Designing a minibinder for cyclin-dependent kinase 13

The target, a eumetazoan sequence annotated as cyclin-dependent kinase 13 and possibly only part of the protein: MRGVNLLIFTHSHRRPYTNKVITLWYRPPELLLGEERYNLSVDIWSCGCILGELFVGKALFSSNQEFAQLELISRICGTPVPSVWPNIVNLPHYNVFKPKRIYPRRLRLEYNSLPESALDLLDKMLALDPSQRISASQTLDHPFISYVESTVIQNFV

The starting binder, 67 residues long: EEFLFEEMREIAKEYFKKIEKIRKSKSPEEIEKFLIQLAAEFIARAIRFALRKREREERRERKRRKR

This is the structural model for those sequences.
């Protein structure tokens, strides 16, 4: 149905190695391709995956292996290639990543049932090239987020 | 990191309580508006948490380089 995958976040189990599989689902393409630096754009991708999951009711990109994860991402977000991500050629695993095909980006078609402002934010949070991904401050100022912050703080005390 | 998921788990518990309360209102329009507001608030809290963590890491690095 809808809204049930929050159970992934609410279940505290005794075996933390399950978290390793779950964190793969929220890992951005640059880390999957071998980027070693961890910066805020990584967190933006993870939060984008969560935003989509809240509306869709299940994880957007669930797999158990890094290149399978990239394949799932590519099917929705488009295959990461230099024409849309120029610096991808510098990532350690780019030359060994062999996608099954070159997929177009179809994110807006796939999730067209989302409210327009949420879909716009999702599209910007799930940009393949981390340098083109929406920043944290831009996210907080996005209409989907900023309208709710001004209303919810005052109305749901 | 692991504690990002722990923080989001605690936030989600609060939201489950709010969702249960709202389902009693029986208005589908009110439920949809509430779920949209909840998603926006959840994302804002996650982003602010990530920002605060990054600021702490940057402060620690500055202090190590001064001394």
């Amino acid at each position: 149905m809808r809204g049930v995958n929050l159970l992934i976040f609410t279940h505290s189990h005794r075996r933390p190695y399950t978290n390793k599989v779950i964190t793969l689902w929220y890992r951005p393409p640059e880390l999957l391709l071998g980027e070693e630096r961890y910066n805020l754009s990584v967190d933006i991708w993870s939060c984008g995956c969560i935003l989509g999951e809240l509306f869709v009711g299940k994880a957007l990109f669930s797999s158990n292996q890094e290149f399978a994860q990239l394949e799932l991402i590519s099917r929705i977000c488009g295959t990461p290639v230099p024409s849309v991500w120029p610096n991808i050629v510098n990532l350690p695993h780019y030359n060994v990543f062999k996608p099954k095909r070159i997929y177009p980006r179809r994110l807006r078609l796939e999730y067209n049932s989302l409210p327009e402002s949420a879909l716009d934010l999702l599209d910007k949070m799930l940009a393949l090239d981390p340098s083109q991904r929406i920043s944290a401050s831009q996210t907080l100022d996005h209409p989907f987020i900023s309208y709710v912050e001004s209303t919810v703080i005052q109305n749901f005390v | 990191e692991e504690f990002l998921f722990e923080e989001m788990r605690e936030i989600a518990k609060e939201y489950f309580k709010k969702i249960e309360k709202i389902r009693k209102s029986k208005s589908p329009e009110e439920i949809e508006k509430f779920l949209i507001q909840l998603a926006a608030e959840f994302i804002a809290r996650a982003i602010r948490f990530a920002l605060r963590k990054r600021e702490r890491e940057e402060r620690r690095e500055r202090k190590r380089r001064k001394r």

The site is a largely helical, hydrophobic surface that includes target residues Cys47, Ile50, Leu54, Phe55, Leu140, Phe144 and Ile145, with Asp43 and Glu149 adding negative charge. The binder lays two helices against it, the second supplying most of the contacts. Every structure and binding outcome here comes from computation, not measurement. Each mutant changes one binder residue and is compared with the baseline, the best design so far.

1. Glu41, in the binder's second helix, only grazes target Val148 and Val152. How does p.Glu41Asp rate as a change to predicted binding? Neutral, most likely. Aspartate brushes target Val152 and Ile153. Neither acid engages the surface much, which probably explains why shortening the side chain matters little.

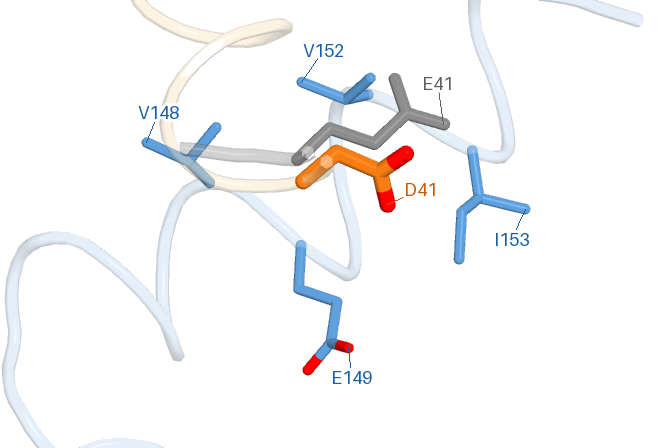
The p.Glu41Asp site near target Val148, Val152 and Ile153, with the old side chain gray, the new one orange and target residues blue. Only one of the repeated predictions is pictured each time, with dashes for its possible hydrogen bonds; the text follows the consensus of the predictions, so the two can differ.

2. Phe5, in the binder's first helix, rests against target Phe9, Ile22, Thr23 and Tyr26. Does p.Phe5Tyr raise, lower or preserve predicted binding? It preserves it. Tyrosine keeps only the contact with target Tyr26, suggesting that the others are dispensable.

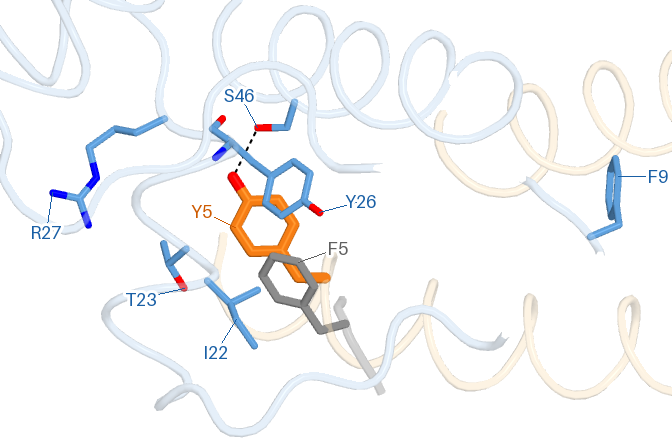
The p.Phe5Tyr site with target Phe9, Ile22, Thr23 and Tyr26.

3. Binder Leu51, in the second helix, meets target Leu40 and Ala136. Is it true that p.Leu51Pro would favor binding? False; it is predicted to disfavor binding. Proline reaches Leu40 but not Ala136, and the binder shifts. Proline lacks the backbone NH needed for helical hydrogen bonding, so a distorted helix may add to the lost packing.

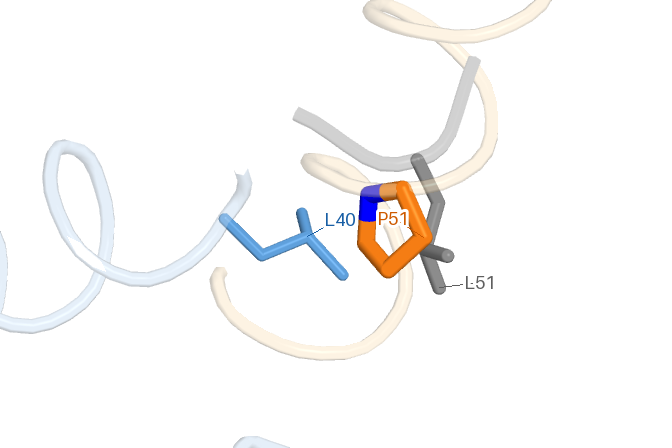
The p.Leu51Pro site beside target Leu40, with the old binder overlaid on the new pose.

4. Binder Ala40, in the second helix, sits against target Phe144, Ile145 and Val148. Which label fits p.Ala40Val: beneficial, detrimental or neutral? Detrimental, by prediction. Valine touches the same residues, but the binder moves, separating its Gln37 from target Val148 and its Leu51 from target Leu40. The space seems too tight for a branched side chain.

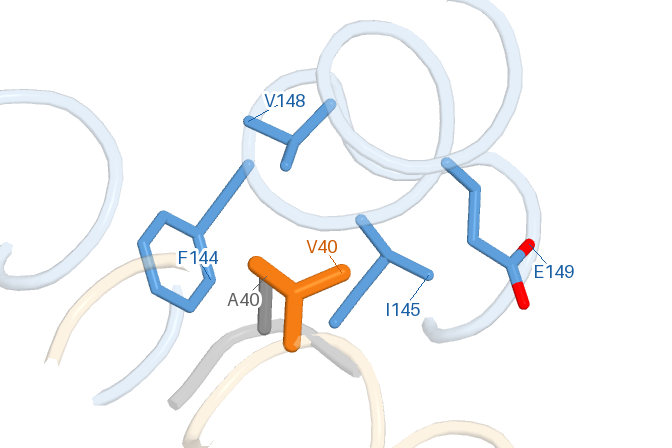
The p.Ala40Val site with target Phe144, Ile145 and Val148.

5. The baseline still has Ala40 against target Phe144, Ile145 and Val148. Can I order p.Ala40Ile without worrying about losing binding? No, predicted binding drops sharply. Isoleucine keeps those neighbors, but again the binder moves and its Gln37 leaves target Val148. The penalty grows from valine to isoleucine, as expected if added bulk props the helix away from the surface.

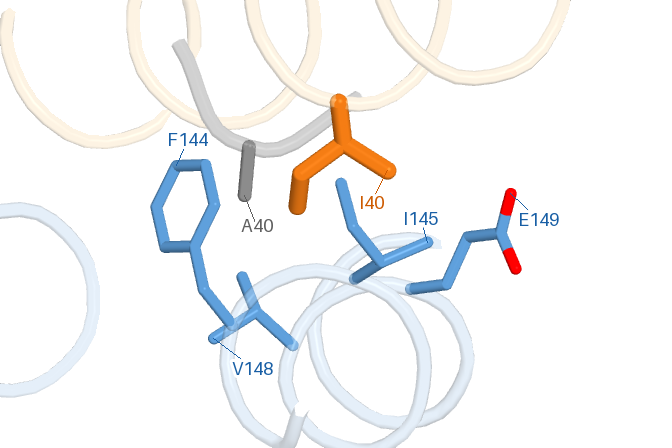
The p.Ala40Ile site with target Phe144, Ile145 and Val148.

6. Binder Ile47, in the second helix, nestles among target Cys47, Ala136, Thr139 and Leu140. How does p.Ile47Arg rate? Very harmful to predicted binding. The mutant has no reliable modelled placement, so its contacts cannot be read. A long, charged side chain is probably hard to bury in this mostly nonpolar pocket.

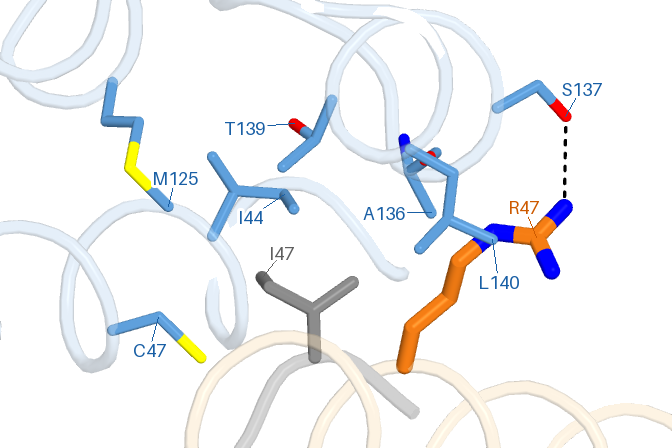
The p.Ile47Arg site with target Cys47, Ala136, Thr139 and Leu140.

7. Binder Arg54, in the second helix, lies along target Tyr38, Asn39 and Leu40 and forms a salt bridge with target Asp43. Does p.Arg54Asp raise, lower or preserve binding? It is expected to preserve it. Aspartate retains only the Leu40 contact, but binder Lys53 now pairs with Asp43. That substitute bridge may cushion the charge reversal.

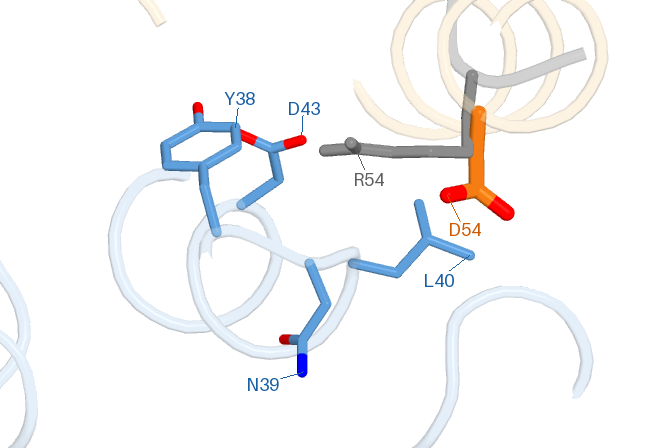
The p.Arg54Asp site with target Tyr38, Asn39, Leu40 and Asp43.

8. Binder Phe16, in the first helix, touches target Thr10. True or false: would p.Phe16Trp favor binding? False; predicted binding is essentially unaffected. Tryptophan finds no consistent partner on the target, so the Thr10 contact appears to contribute little.

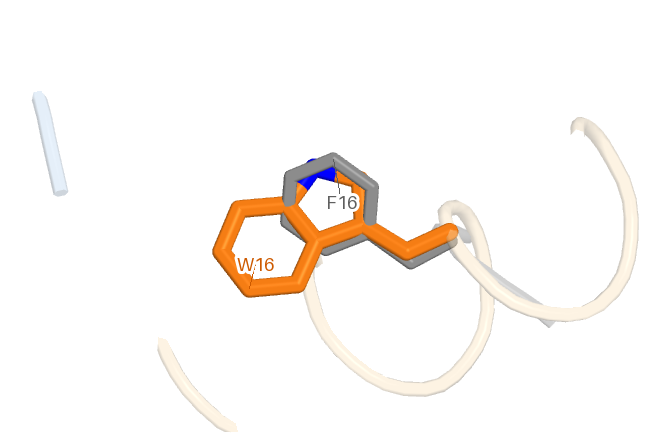
The p.Phe16Trp site, with the old binder overlaid on the new pose and no target residue near enough to draw.

9. Binder Phe34, in the second helix, leans on Phe156 near the target's C-terminus. Is p.Phe34Leu beneficial, detrimental or neutral? Beneficial to predicted binding, and this mutant becomes the baseline. Leucine makes no lasting target contact, but the binder resettles, bringing its Met8 onto target Cys47 and its Phe16 onto target Glu53 and Leu54. The gain may be indirect, with loss of the ring letting the first helix seat better.

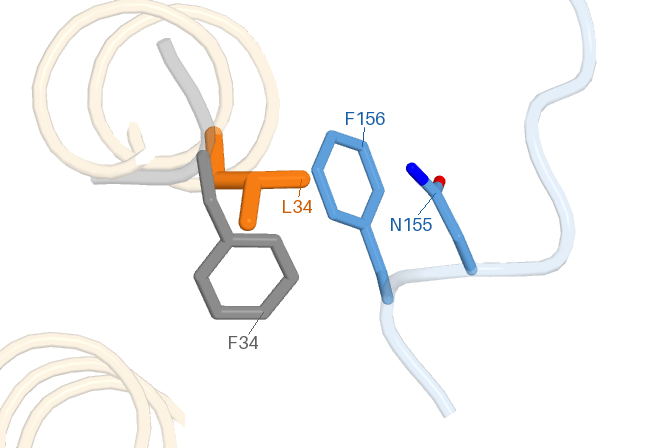
The p.Phe34Leu site with target Asn155 and Phe156.

10. Binder Ala39, in the second helix, lies against target Phe55 and Phe144. Can I order p.Ala39Ile and count on keeping binding? No, a large loss is predicted. Isoleucine adds contacts with target Val4 and Leu54, but the binder shifts, and its Phe16 and Ile19 both leave Leu54. Extra bulk beside the target's aromatic rings seems to cost packing elsewhere.

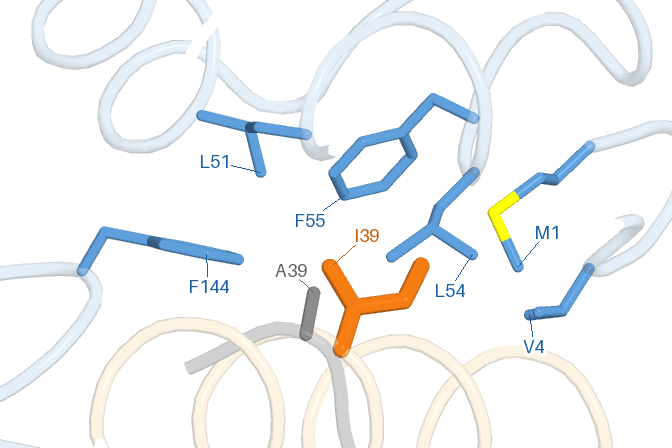
The p.Ala39Ile site with target Val4, Leu54, Phe55 and Phe144.

11. Binder Leu35, in the second helix, covers target Leu54 and Phe55. How does p.Leu35Asp rate? Harmful, according to the prediction. Aspartate only skims target Arg2 and Gly3, and in the altered pose binder Met8 loses target Cys47. A short, charged side chain is probably a poor replacement for leucine on this oily patch.

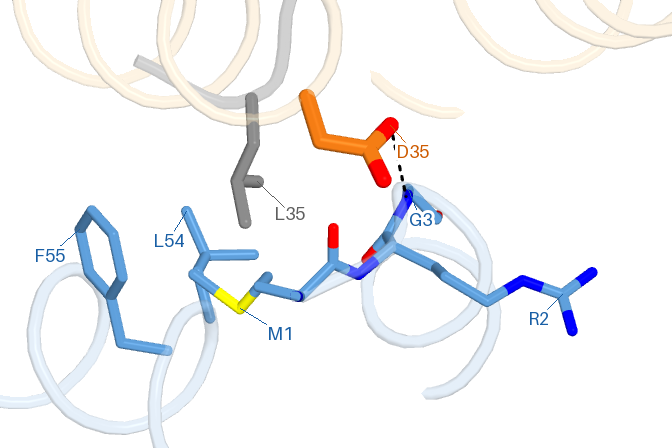
The p.Leu35Asp site with target Arg2, Gly3, Leu54 and Phe55.

12. Binder Ala44, in the second helix, makes only glancing contact with target Leu140, Ile145 and Glu149. Does p.Ala44Arg raise, lower or preserve predicted binding? It raises it, and the mutant becomes the baseline, keeping Leu34. Arginine donates a hydrogen bond to the backbone of target Ile145, a plausible source of the gain. Nearby Glu149 may also suit the positive charge, although no salt bridge is seen.

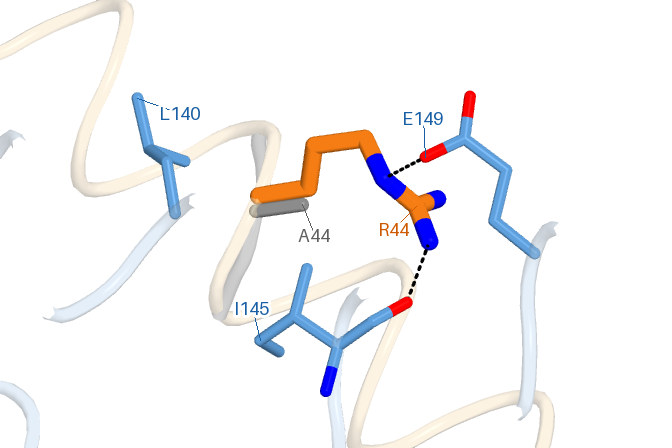
The p.Ala44Arg site with target Leu140, Ile145 and Glu149.

13. In this baseline, binder Leu35 rests on target Phe55. Is it true that p.Leu35Phe would favor binding? False; it is predicted to disfavor binding strongly. The ring reaches target Met1, Arg2, Gly3, Leu54 and Phe55, but the binder is displaced and its Phe3 loses target Thr23, Tyr38 and Val42. Taken with the aspartate mutant, this suggests that position 35 needs both nonpolar character and moderate size.

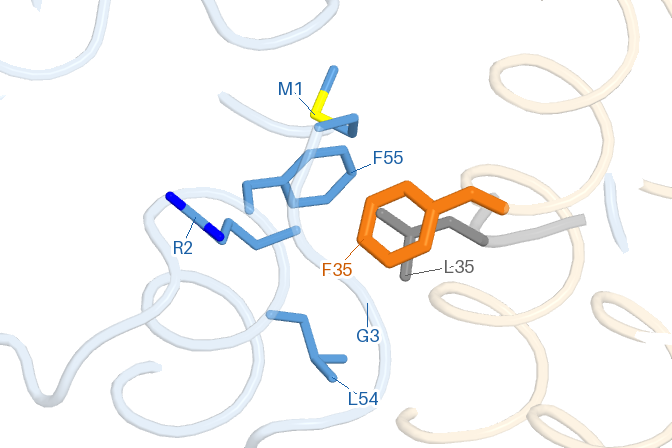
The p.Leu35Phe site with target Met1, Arg2, Gly3, Leu54 and Phe55.

14. Binder Ile36, in the second helix, contacts target Phe55, Pro115 and Phe144. Which label suits p.Ile36Lys: beneficial, detrimental or neutral? Neutral for predicted binding. Lysine keeps Pro115 and Phe144, while binder Arg23 gains a hydrogen bond to the backbone of target Phe55. Lysine's hydrocarbon stem can probably do much of isoleucine's job while its charge stays in water.

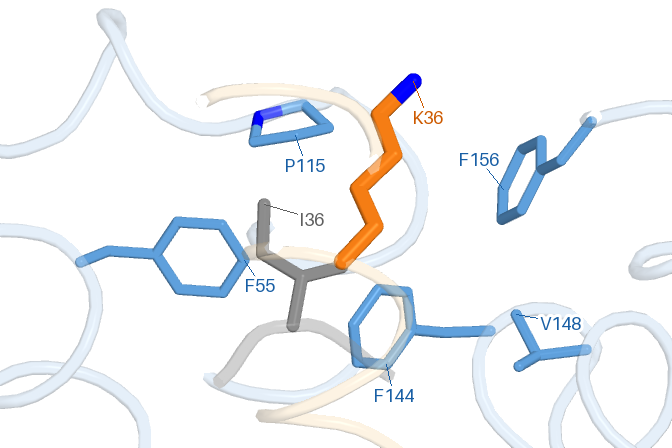
The p.Ile36Lys site with target Phe55, Pro115 and Phe144.

15. Binder Phe5 now lies against target Thr23 and Tyr26. Can I order p.Phe5Leu without worrying about losing binding? Yes, predicted binding holds steady. Leucine keeps both contacts, so a ring seems unnecessary here. Binder Glu2 gains target Thr23, while binder Phe3 gives up target Thr23, Tyr38 and Val42 with no apparent net cost.

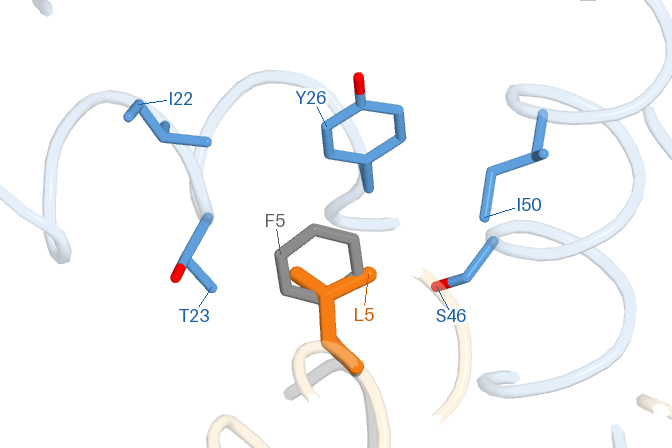
The p.Phe5Leu site with target Ile22, Thr23 and Tyr26.

16. With Arg44 in the baseline, binder Ala39 still meets target Phe55 and Phe144. How does p.Ala39Ile rate in this setting? Very harmful, the prediction says. Isoleucine again adds target Val4 and Leu54 and moves the binder, whose Phe3 this time loses its contacts. A similar result in both backgrounds supports a size limit at position 39.

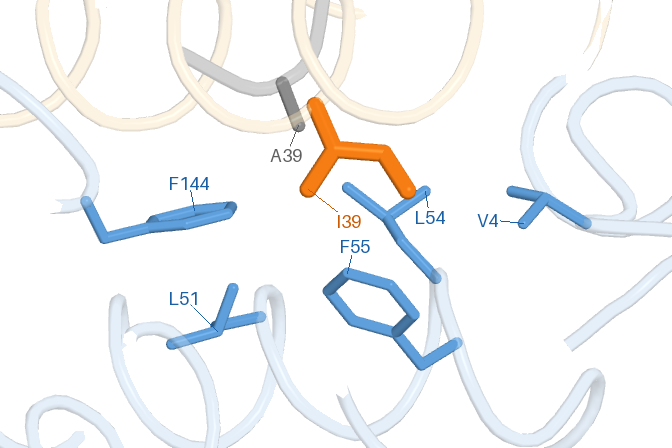
The p.Ala39Ile site in the Arg44 background, with target Val4, Leu54, Phe55 and Phe144.

17. Binder Phe42, in the second helix, presses against target Ile50 and Leu54. Does p.Phe42Asn raise, lower or preserve predicted binding? It lowers it greatly. Asparagine holds no stable target contact, and the binder shifts, its Met8 moving onto target Ile50. A small polar amide probably cannot replace the broad nonpolar face of the ring.

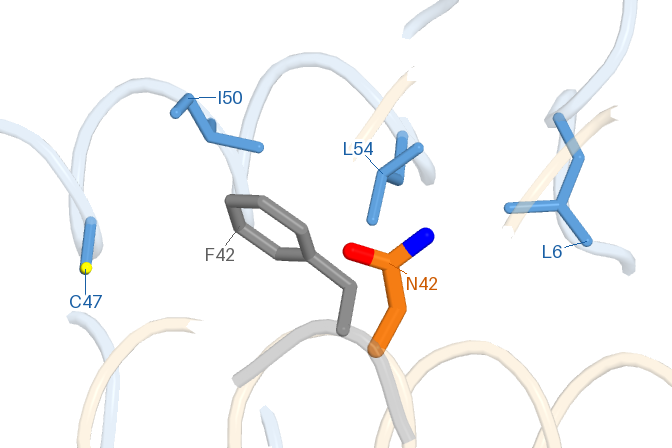
The p.Phe42Asn site with target Cys47, Ile50 and Leu54.

18. Glu2, in the loop at the binder's N-terminus, just brushes target Tyr38. True or false: would p.Glu2Arg favor binding? False; binding is predicted to stay about the same. Arginine settles against Tyr38, and binder Arg9 gains a hydrogen bond to target Asn19. The contacts alone do not explain why these additions bring no benefit.

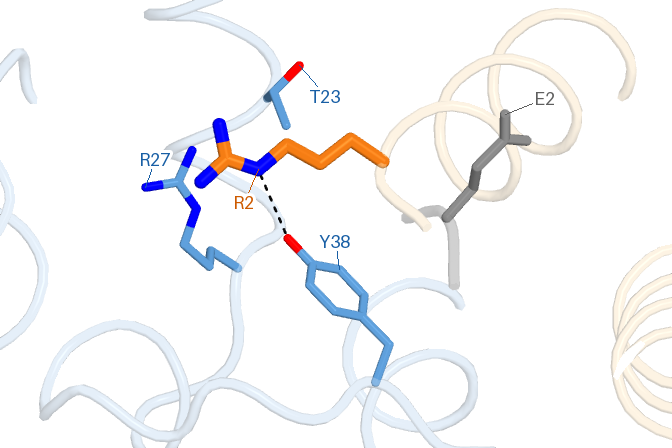
The p.Glu2Arg site with target Thr23, Arg27 and Tyr38, with the old binder overlaid on the new pose.

The best design overall is mutant 12, which carries p.Phe34Leu and p.Ala44Arg. It is predicted to bind far better than the starting binder, and its interface is modelled with confidence.

Its sequence: EEFLFEEMREIAKEYFKKIEKIRKSKSPEEIEKLLIQLAAEFIRRAIRFALRKREREERRERKRRKR

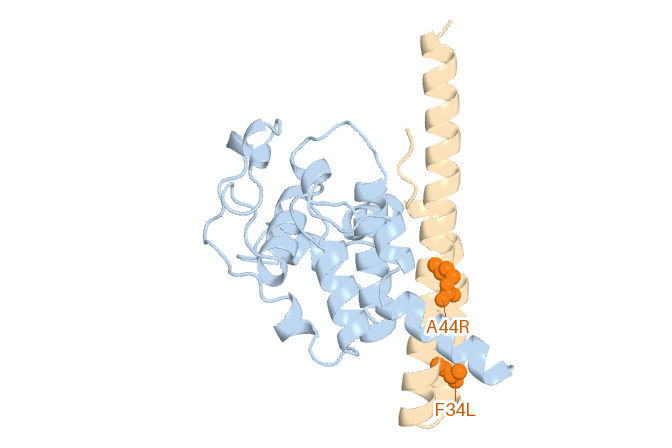
The final complex, with the target pale blue, the binder pale orange and the side chains that differ from the start as orange spheres.

For this target, the predictions favor a closely seated second helix with nonpolar side chains of well-matched size. The binder's interface appears to rest on Leu35 against target Phe55, Phe42 against target Ile50 and Leu54, Ile47 in the pocket of target Cys47, Ala136 and Leu140, and Leu51 against target Leu40 and Ala136. Binder Ile43 also sits in this core, though no mutant tests it. Alanine is favored at binder positions 39 and 40, where the helix passes close to target Phe144. Arginine is favored at 44, where it reaches the backbone of target Ile145, and leucine is preferred to phenylalanine at 34, apparently for its effect on the overall fit.

Binder positions 2, 5, 16, 36, 41 and 54 tolerate the replacements tried, although 16 and 54 are tested only in the starting background. The predictions argue against branched bulk at 39 or 40, a large ring or an acid at 35, a small polar residue at 42, a long charged one at 47, and proline at 51. They also give little reason to chase extra contacts that push the rest of the binder out of place.